# Changing a nanobody against 7,8-dihydroneopterin aldolase

The target is 7,8-dihydroneopterin aldolase from a Xanthomonadales bacterium.

Target sequence: MDTIFIRGYKIDAIIGIYSHEKKNKQPLIFNIEISYDTTQACDSDSIEHTVDYHQICNEIYDYVSQSSFNLIEALANKVAQMILAHTIVKEVVIEILKPNALENADTAGIKIARKQNSRY

Starting nanobody, numbered sequentially along the chain: QVQLVESGGGLVQAGGSLRLSCAASGFTISGQSGWWYRQAPGKEREWVAAIIGAGGFIWYADSVKGRFTISRDNAKNTVYLQMNSLKPEDTAVYYCNVRVTLPGGGRVEYWGQGTQVTVSA

Predicted structure:
């Protein structure tokens, strides 16, 4: 099982519980890893069997830019669910960074991993 | 030519139901994101429901969650919004929007002309 990745994808969004956070978008940085079985894509060289990261990024942008979550982990969980709605995807790792959240740190953030068929 | 046409609006009593349709022509909605927005007089347009991408991830605004259901029929090239338990606050013009990812990552956004929904007390 192999991984396609997206690094440094920037989206301005409403996120957080403080009044200034609810009134002003802040920059978020997404690092995304999408794992799937590449066998059919490699054998066919066909876009029908691959993950389209242009489409994925546009979907994430549309969702995140209009969202207003209180908690960054709730946002990350929903983004993971959206990516896993593509049934070819077996596993996703989402990292969301708030680069200006702490005065003396480069960034703070959340990192989550979710698998297809984690239902029960 | 590219067109989105909404239908199914009308006058309904509170507690009633309506089903809106958004038929696309000139392009294929399969794999694309379908959105429903609404706009009450003198207010800003707001999103109410979305079915996102080929994966079909469904998202609702809190104000309609549990009452509205979005769906997509790729064979009919149509997006639907089933609206149940309607309230006077749902009175608005409802607009269909489809967002298309082009080859190379470009974007196009299509809007319909809207259909009026009026919910009487």
């Amino acid at each position: 099982m192999d991984t396609i990745f997206i690094r440094g994808y920037k989206i301005d969004a409403i996120i957080g519980i403080y009044s200034h956070e609810k009134k002003n978008k802040q920059p978020l940085i997404f690092n995304i890893e999408i794992s799937y079985d590449t066998t059919q894509a490699c054998d066919s060289d066909s876009i029908e069997h691959t993950v389209d990261y242009h489409q994925i990024c546009n979907e994430i942008y549309d969702y995140v830019s209009q969202s207003s979550f209180n908690l960054i982990e709730a946002l990350a969980n929903k983004v993971a669910q959206m990516i896993l709605a593509h049934t070819i995807v077996k596993e996703v790792v989402i990292e969301i960074l708030k680069p200006n959240a702490l005065e003396n740190a480069d960034t703070a953030g959340i990192k989550i991993a979710r698998k297809q068929n984690s239902r029960y | 030519q590219v067109q989105l046409v909404e239908s199914g609006g009308g006058l309904v009593q509170a507690g009633g139901s309506l089903r809106l349709s958004c038929a696309a022509s000139g392009f294929t909605i399969s794999g694309q994101s379908g959105w429903w927005y609404r706009q009450a007089p003198g207010k800003e347009r707001e999103w109410v429901a979305a079915i996102i991408g080929a994966g079909g991830f469904i998202w609702y605004a809190d104000s309609v969650k549990g009452r509205f259901t979005i769906s997509r029929d790729n064979a009919k090239n149509t997006v639907y919004l089933q609206m149940n338990s309607l309230k006077p606050e749902d009175t608005a013009v409802y607009y269909c929007n489809v967002r298309v990812t082009l080859p190379g990552g470009g974007r196009v956004e299509y809007w319909g002309q809207g259909t009026q929904v009026t919910v009487s007390a």

Both the structures and the effects on binding are computed rather than measured, and either may be mistaken.

## Step 1

Q: What happens when the binder takes Gly53 to Asn, Gly55 to Thr and Arg99 to Tyr? In CDR2, Gly53 grazes target Gln55 and Glu59, and Gly55 grazes target Ala85 and His86. In CDR3, Arg99 forms a salt bridge with target Asp62.

A: Predicted binding is greatly reduced, so the starting design remains the running best. No reliable pose emerges. Crowding at either glycine could be responsible, but the three changes cannot be separated.

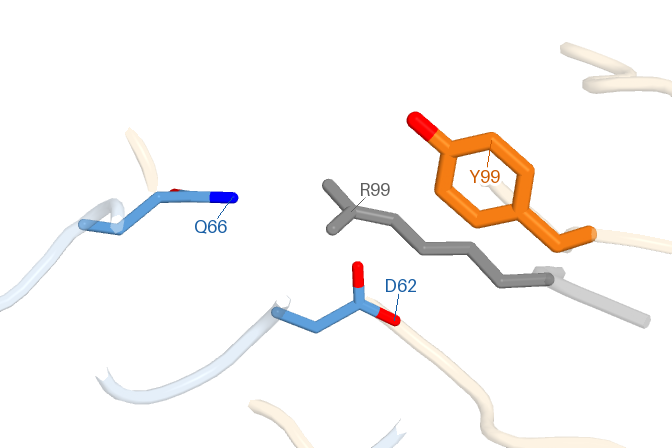
Arg99 to Tyr, laid onto the earlier pose near target Asp62 and Gln66, with the old side chain gray, the new one orange and target residues blue. Dashes in these pictures mark polar contacts in a single prediction; a bond that most other predictions lack is treated as absent in the text.

## Step 2

Q: How does the binder fare with Arg99 to Lys, Val100 to Phe and Leu102 to Val, all in CDR3? Arg99 pairs with target Asp62, while the other two make no lasting target contact.

A: The combination is predicted to strengthen binding and becomes the running best. Lys99 rests against target Asp62 without the salt bridge, and Phe100 and Val102 stay out of steady contact. Nearby, the backbone of binder Gly105 gains a hydrogen bond to target Asn58, and binder Arg107 now meets target Tyr61. The loop may sit better against the target helix, though no single change can take the credit.

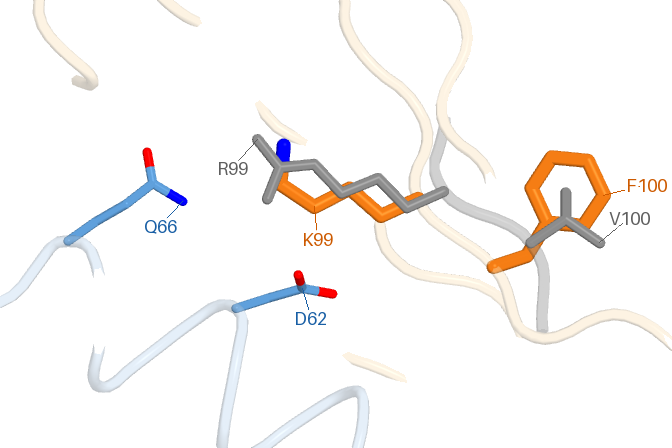
Arg99 to Lys and Val100 to Phe, with target Asp62 and Gln66.

## Step 3

Q: Binder Gly53 brushes target Gln55 and Glu59. What does Gly53 to Lys do on its own?

A: It is predicted to be very harmful and is dropped. The binder can no longer be placed with confidence. Although lysine could in principle pair with a glutamate, this spot probably lacks room for it, or needs a backbone shape that glycine adopts more easily.

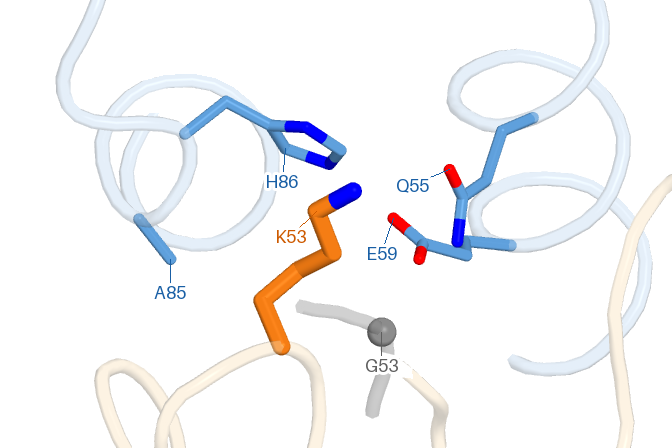
Gly53 to Lys, with target Gln55, Glu59, Ala85 and His86.

## Step 4

Q: Phe57, in the binder's CDR2, lies against target Tyr63, Gln81 and Met82. What follows from Phe57 to Asn?

A: Predicted binding falls sharply, and Phe57 stays. There is no trustworthy pose to inspect, but a short polar amide is probably a poor substitute for a broad nonpolar ring against tyrosine and methionine.

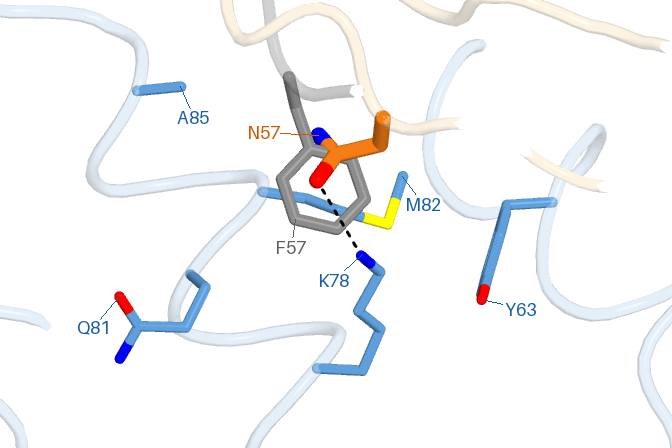
Phe57 to Asn, with target Tyr63, Lys78, Gln81, Met82 and Ala85.

## Step 5

Q: Binder Gly55 makes only glancing contact with target Ala85 and His86. What is the effect of Gly55 to Asn?

A: The change is predicted to weaken binding greatly and is not kept. Asn55 does press against both target residues and hydrogen-bonds to His86. However, binder Phe57 leaves target Tyr63, binder Thr101 leaves target His54, and binder Gly105 loses its bond to target Asn58. Making room for the side chain seems to cost more across the interface than it gains locally.

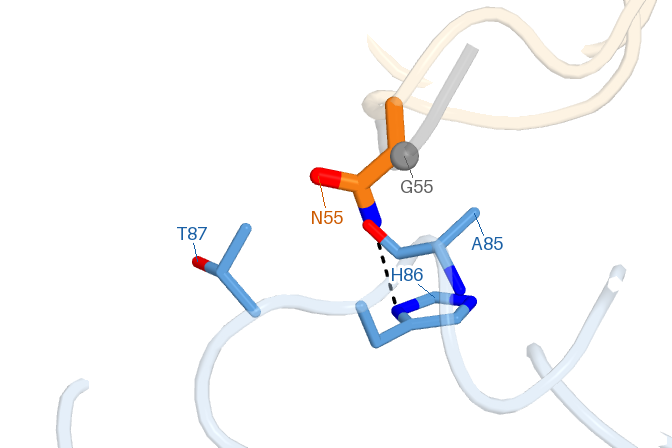
Gly55 to Asn, with target Ala85, His86 and Thr87.

## Step 6

Q: Trp59, in the binder's CDR2, covers target Tyr63, Gln66 and Ser67. How does Trp59 to Leu compare?

A: Predicted binding is improved, and Leu59 joins the running best. It contacts target Tyr63 and Lys78. Binder Trp47 now reaches target Tyr63, and binder Phe57 adds target Lys78 and Ala85. In exchange, binder Trp35 gives up target Gln66, and binder Ile52 gives up target Tyr63 and Met82. A smaller hydrophobic side chain may let the neighboring rings settle more favorably.

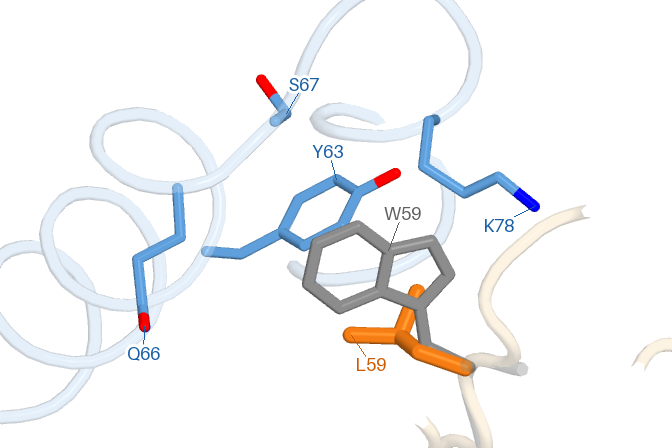
Trp59 to Leu, with target Tyr63, Gln66, Ser67 and Lys78.

## Step 7

Q: Ser30, in the binder's CDR1, has no persistent contact with the target. What does Ser30 to Glu do?

A: Predicted binding is essentially unchanged, and the running best keeps serine. Glu30 finds no steady partner either, so its charge probably faces solvent.

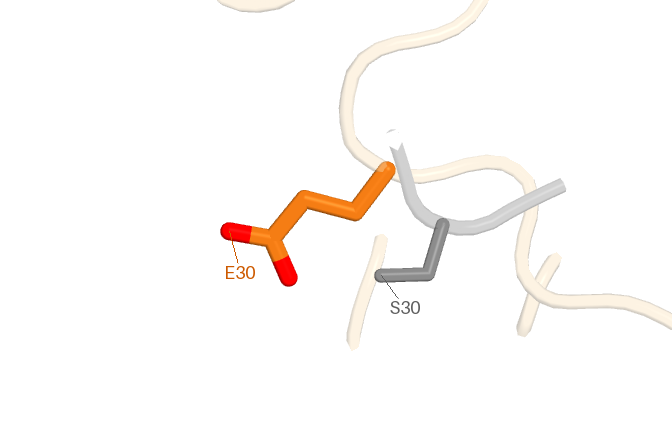
Ser30 to Glu, with no target residue close enough to draw.

## Step 8

Q: What comes of Leu59 to Arg, Gly104 to Ile and Gly106 to Trp in the binder? Leu59 sits against target Tyr63 and Lys78, while the CDR3 glycines skim target His54 and Asn58, respectively.

A: Together they are predicted to be very harmful, and none is retained. Arg59 touches target Tyr63 and Ser67, Ile104 still only skims target His54, and Trp106 has no stable contact. Target Gln66 loses its hydrogen bond and packing with binder Tyr37, gaining contact with binder Trp35 and a bond to binder Trp47. That tryptophan leaves target Tyr63, while binder Ile52 gains target Asp62. A positive charge near target Lys78 may be unfavorable, but the bulkier CDR3 could also be responsible.

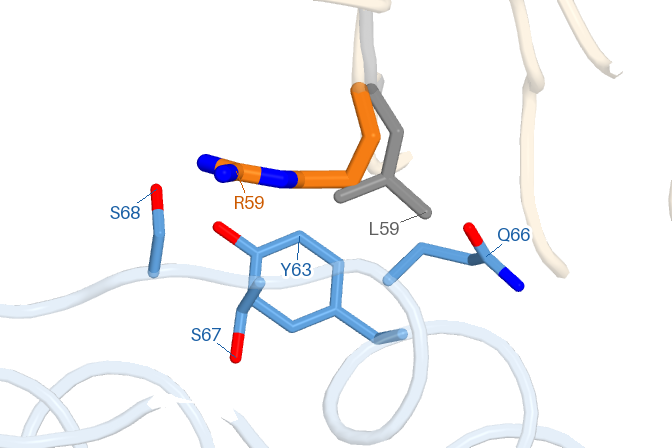
Leu59 to Arg, with the old binder laid onto the new pose beside target Tyr63, Gln66, Ser67 and Ser68.

## Step 9

Q: Ala54, in the binder's CDR2, makes no lasting target contact. What happens with Ala54 to Pro?

A: Proline is predicted to be helpful, and this design becomes the running best. Pro54 rests against His86, in a target loop. Its ring adds a small packing surface, and its restricted backbone may also steady the turn between binder Gly53 and Gly55.

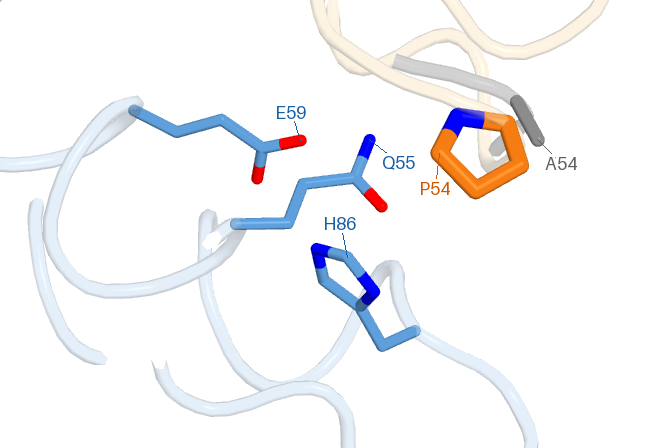
Ala54 to Pro, with target Gln55, Glu59 and His86.

## Step 10

Q: How do Gly31 to Asp, Gly53 to Thr and Pro54 to Arg affect the binder? The backbone of Gly31, in CDR1, hydrogen-bonds to target Gln55. Gly53 grazes target Gln55 and Glu59, and Pro54 contacts target His86.

A: Predicted binding is much reduced, so the running best stands. Asp31 only brushes target Gln55, without the bond. Thr53 presses on target Glu59, Arg54 has no steady partner, and binder Leu59 loses target Lys78. The missing bond, the lost proline contact and crowding at position 53 could each contribute.

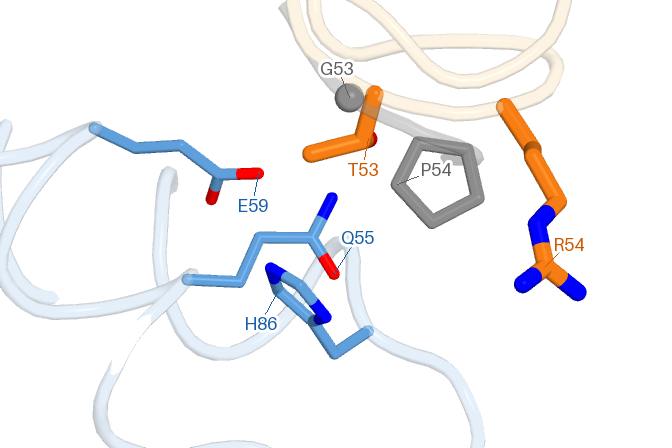
Pro54 to Arg and Gly53 to Thr, with target Gln55, Glu59 and His86.

## Step 11

Q: With Pro54 in place, binder Ser30 still lacks a stable target contact. What does Ser30 to Glu do in this setting?

A: It is again predicted to be harmless, with no clear gain, and is not adopted. Glu30 remains unengaged, which suggests that this position lies outside the interface.

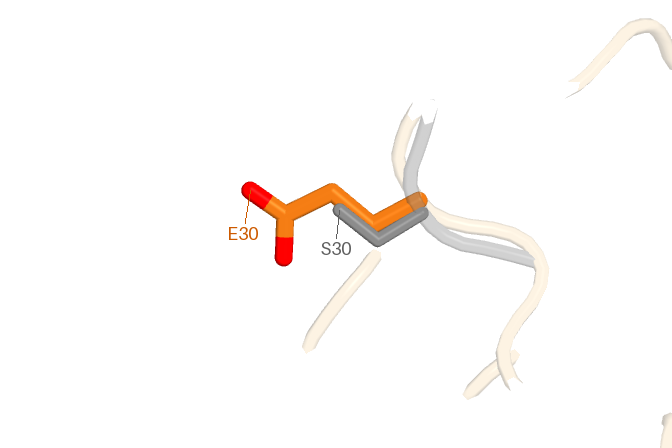
Ser30 to Glu, with no target residue near enough to show.

## Step 12

Q: What results from Pro54 to Val, Leu59 to Asp and Arg107 to Ile in the binder? Pro54 meets target His86, and Leu59 meets target Tyr63 and Lys78. Arg107 lies along target Asn58 and Tyr61 and forms a salt bridge with target Asp62.

A: The set is predicted to weaken binding severely and is discarded. Val54 touches target Gln55 and makes a backbone hydrogen bond to target Glu59. Asp59 adds a hydrogen bond to target Tyr63 and a salt bridge with target Lys78, but Ile107 keeps only target Tyr61. Binder Gly31 loses its bond to target Gln55, and packing around target Tyr63 and Gln66 is rearranged. The new polar contacts may not repay the lost arginine bridge or the cost of stripping water from aspartate.

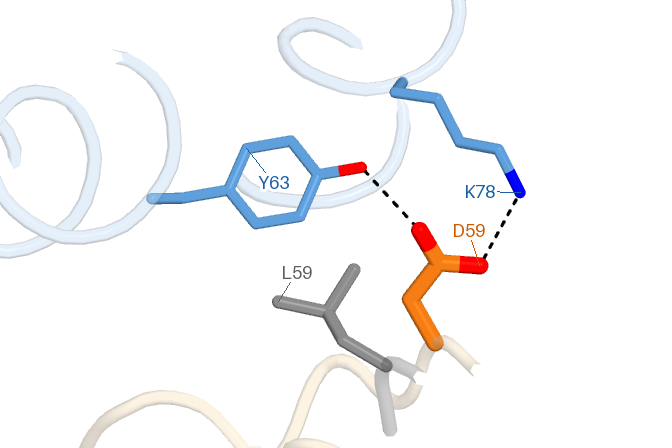
Leu59 to Asp, with target Tyr63 and Lys78.

## Step 13

Q: What if the binder takes Gly53 to Arg, Leu59 to Tyr and Arg107 to Lys? Gly53 skims target Gln55 and Glu59, Leu59 contacts target Tyr63 and Lys78, and Arg107 engages target Asn58, Tyr61 and Asp62.

A: A large loss of binding is predicted, and the running best stays. No dependable pose is found. Arg53 is a likely cause, since lysine alone at that position has the same effect, so little can be concluded about Tyr59 or Lys107.

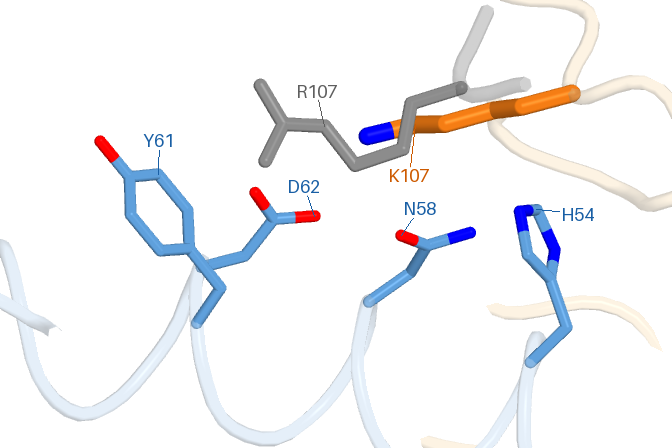
Arg107 to Lys, with target His54, Asn58, Tyr61 and Asp62.

## Step 14

Q: How does the binder respond to Gly31 to Tyr, Phe57 to Leu and Lys99 to Phe? Gly31 bonds through its backbone to target Gln55. Phe57 spans target Lys78, Gln81, Met82 and Ala85, and Lys99 touches target Asp62.

A: Predicted binding drops steeply, and the changes are set aside. The pose shifts: Tyr31 has no lasting contact, Leu57 reaches only target Gln81 and Met82, and Phe99 lies against target Gln55, Asn58 and Glu59. New hydrogen bonds form, including one from binder Ser33 to target Glu59, but binder Tyr37 lets go of target Gln66. Disturbing several anchors at once probably displaces the binder, and their separate effects are unknown.

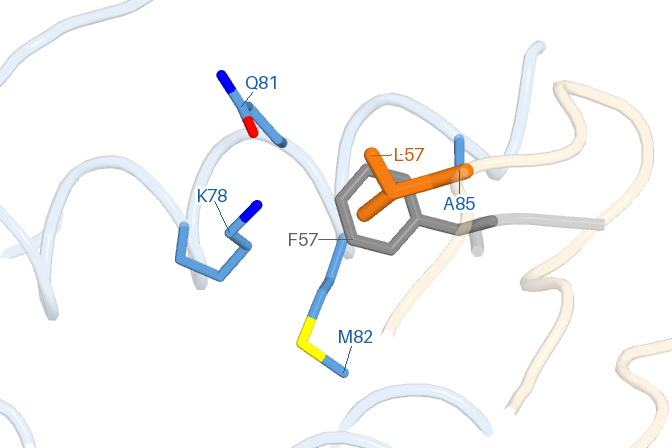
Phe57 to Leu, with target Lys78, Gln81, Met82 and Ala85.

## Step 15

Q: Binder Leu59 rests against target Tyr63 and Lys78. What is the effect of Leu59 to Ile?

A: Predicted binding is about the same, and leucine is retained. Ile59 keeps target Tyr63 but not Lys78, and binder Trp35 loses target Tyr63. A medium-sized hydrophobic side chain here seems to matter more than its exact branching or its reach to the lysine.

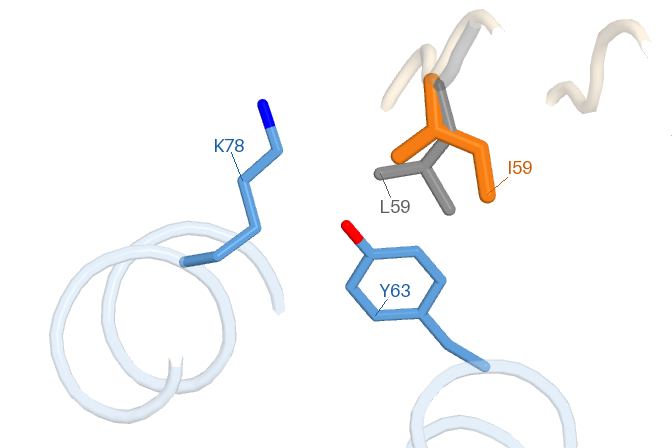
Leu59 to Ile, with target Tyr63 and Lys78.

## What the target wants from a binder

The overall best design comes from step 9 and is predicted to bind far better than the start, with a confidently modelled interface. It carries Ala54 to Pro, Trp59 to Leu, Arg99 to Lys, Val100 to Phe and Leu102 to Val.

Final sequence: QVQLVESGGGLVQAGGSLRLSCAASGFTISGQSGWWYRQAPGKEREWVAAIIGPGGFILYADSVKGRFTISRDNAKNTVYLQMNSLKPEDTAVYYCNVKFTVPGGGRVEYWGQGTQVTVSA

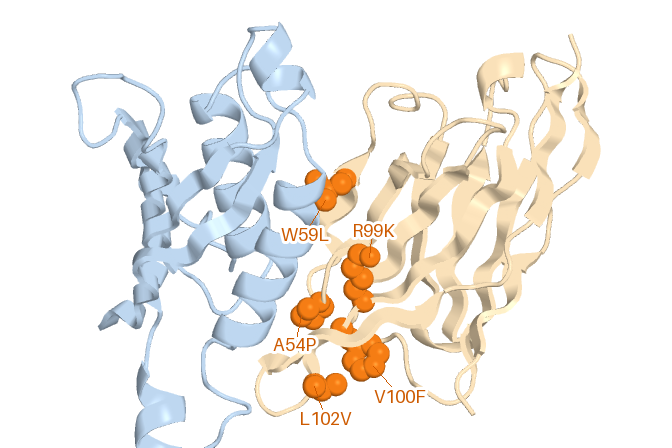
The whole final complex, with the target pale blue, the binder pale orange and side chains that differ from the start as orange spheres.

The predictions favor a compact, hydrophobic CDR2 on this mostly helical site. That means phenylalanine at binder position 57 against target Lys78, Gln81, Met82 and Ala85, leucine or isoleucine at 59 against target Tyr63, and proline at 54 against target His86. Binder Trp35, Tyr37 and Trp47 add aromatic contacts around target Tyr63 and Gln66, and binder Ile52 meets target Glu59, though none of these is varied.

In CDR3, the favored design places Lys99 and Arg107 beside target Asp62, with only the arginine forming a salt bridge, while Thr101 and the Gly105 backbone hydrogen-bond to target Asn58. Support for these positive charges, and for binder Gly31 with its bond to target Gln55, is less direct because they are only changed in combinations.

The predictions favor keeping glycine at binder positions 53 and 55, and avoiding a small polar residue at 57 and, more tentatively, a charge at 59. They also argue against gaining a local hydrogen bond or salt bridge at the expense of contacts across the rest of the interface.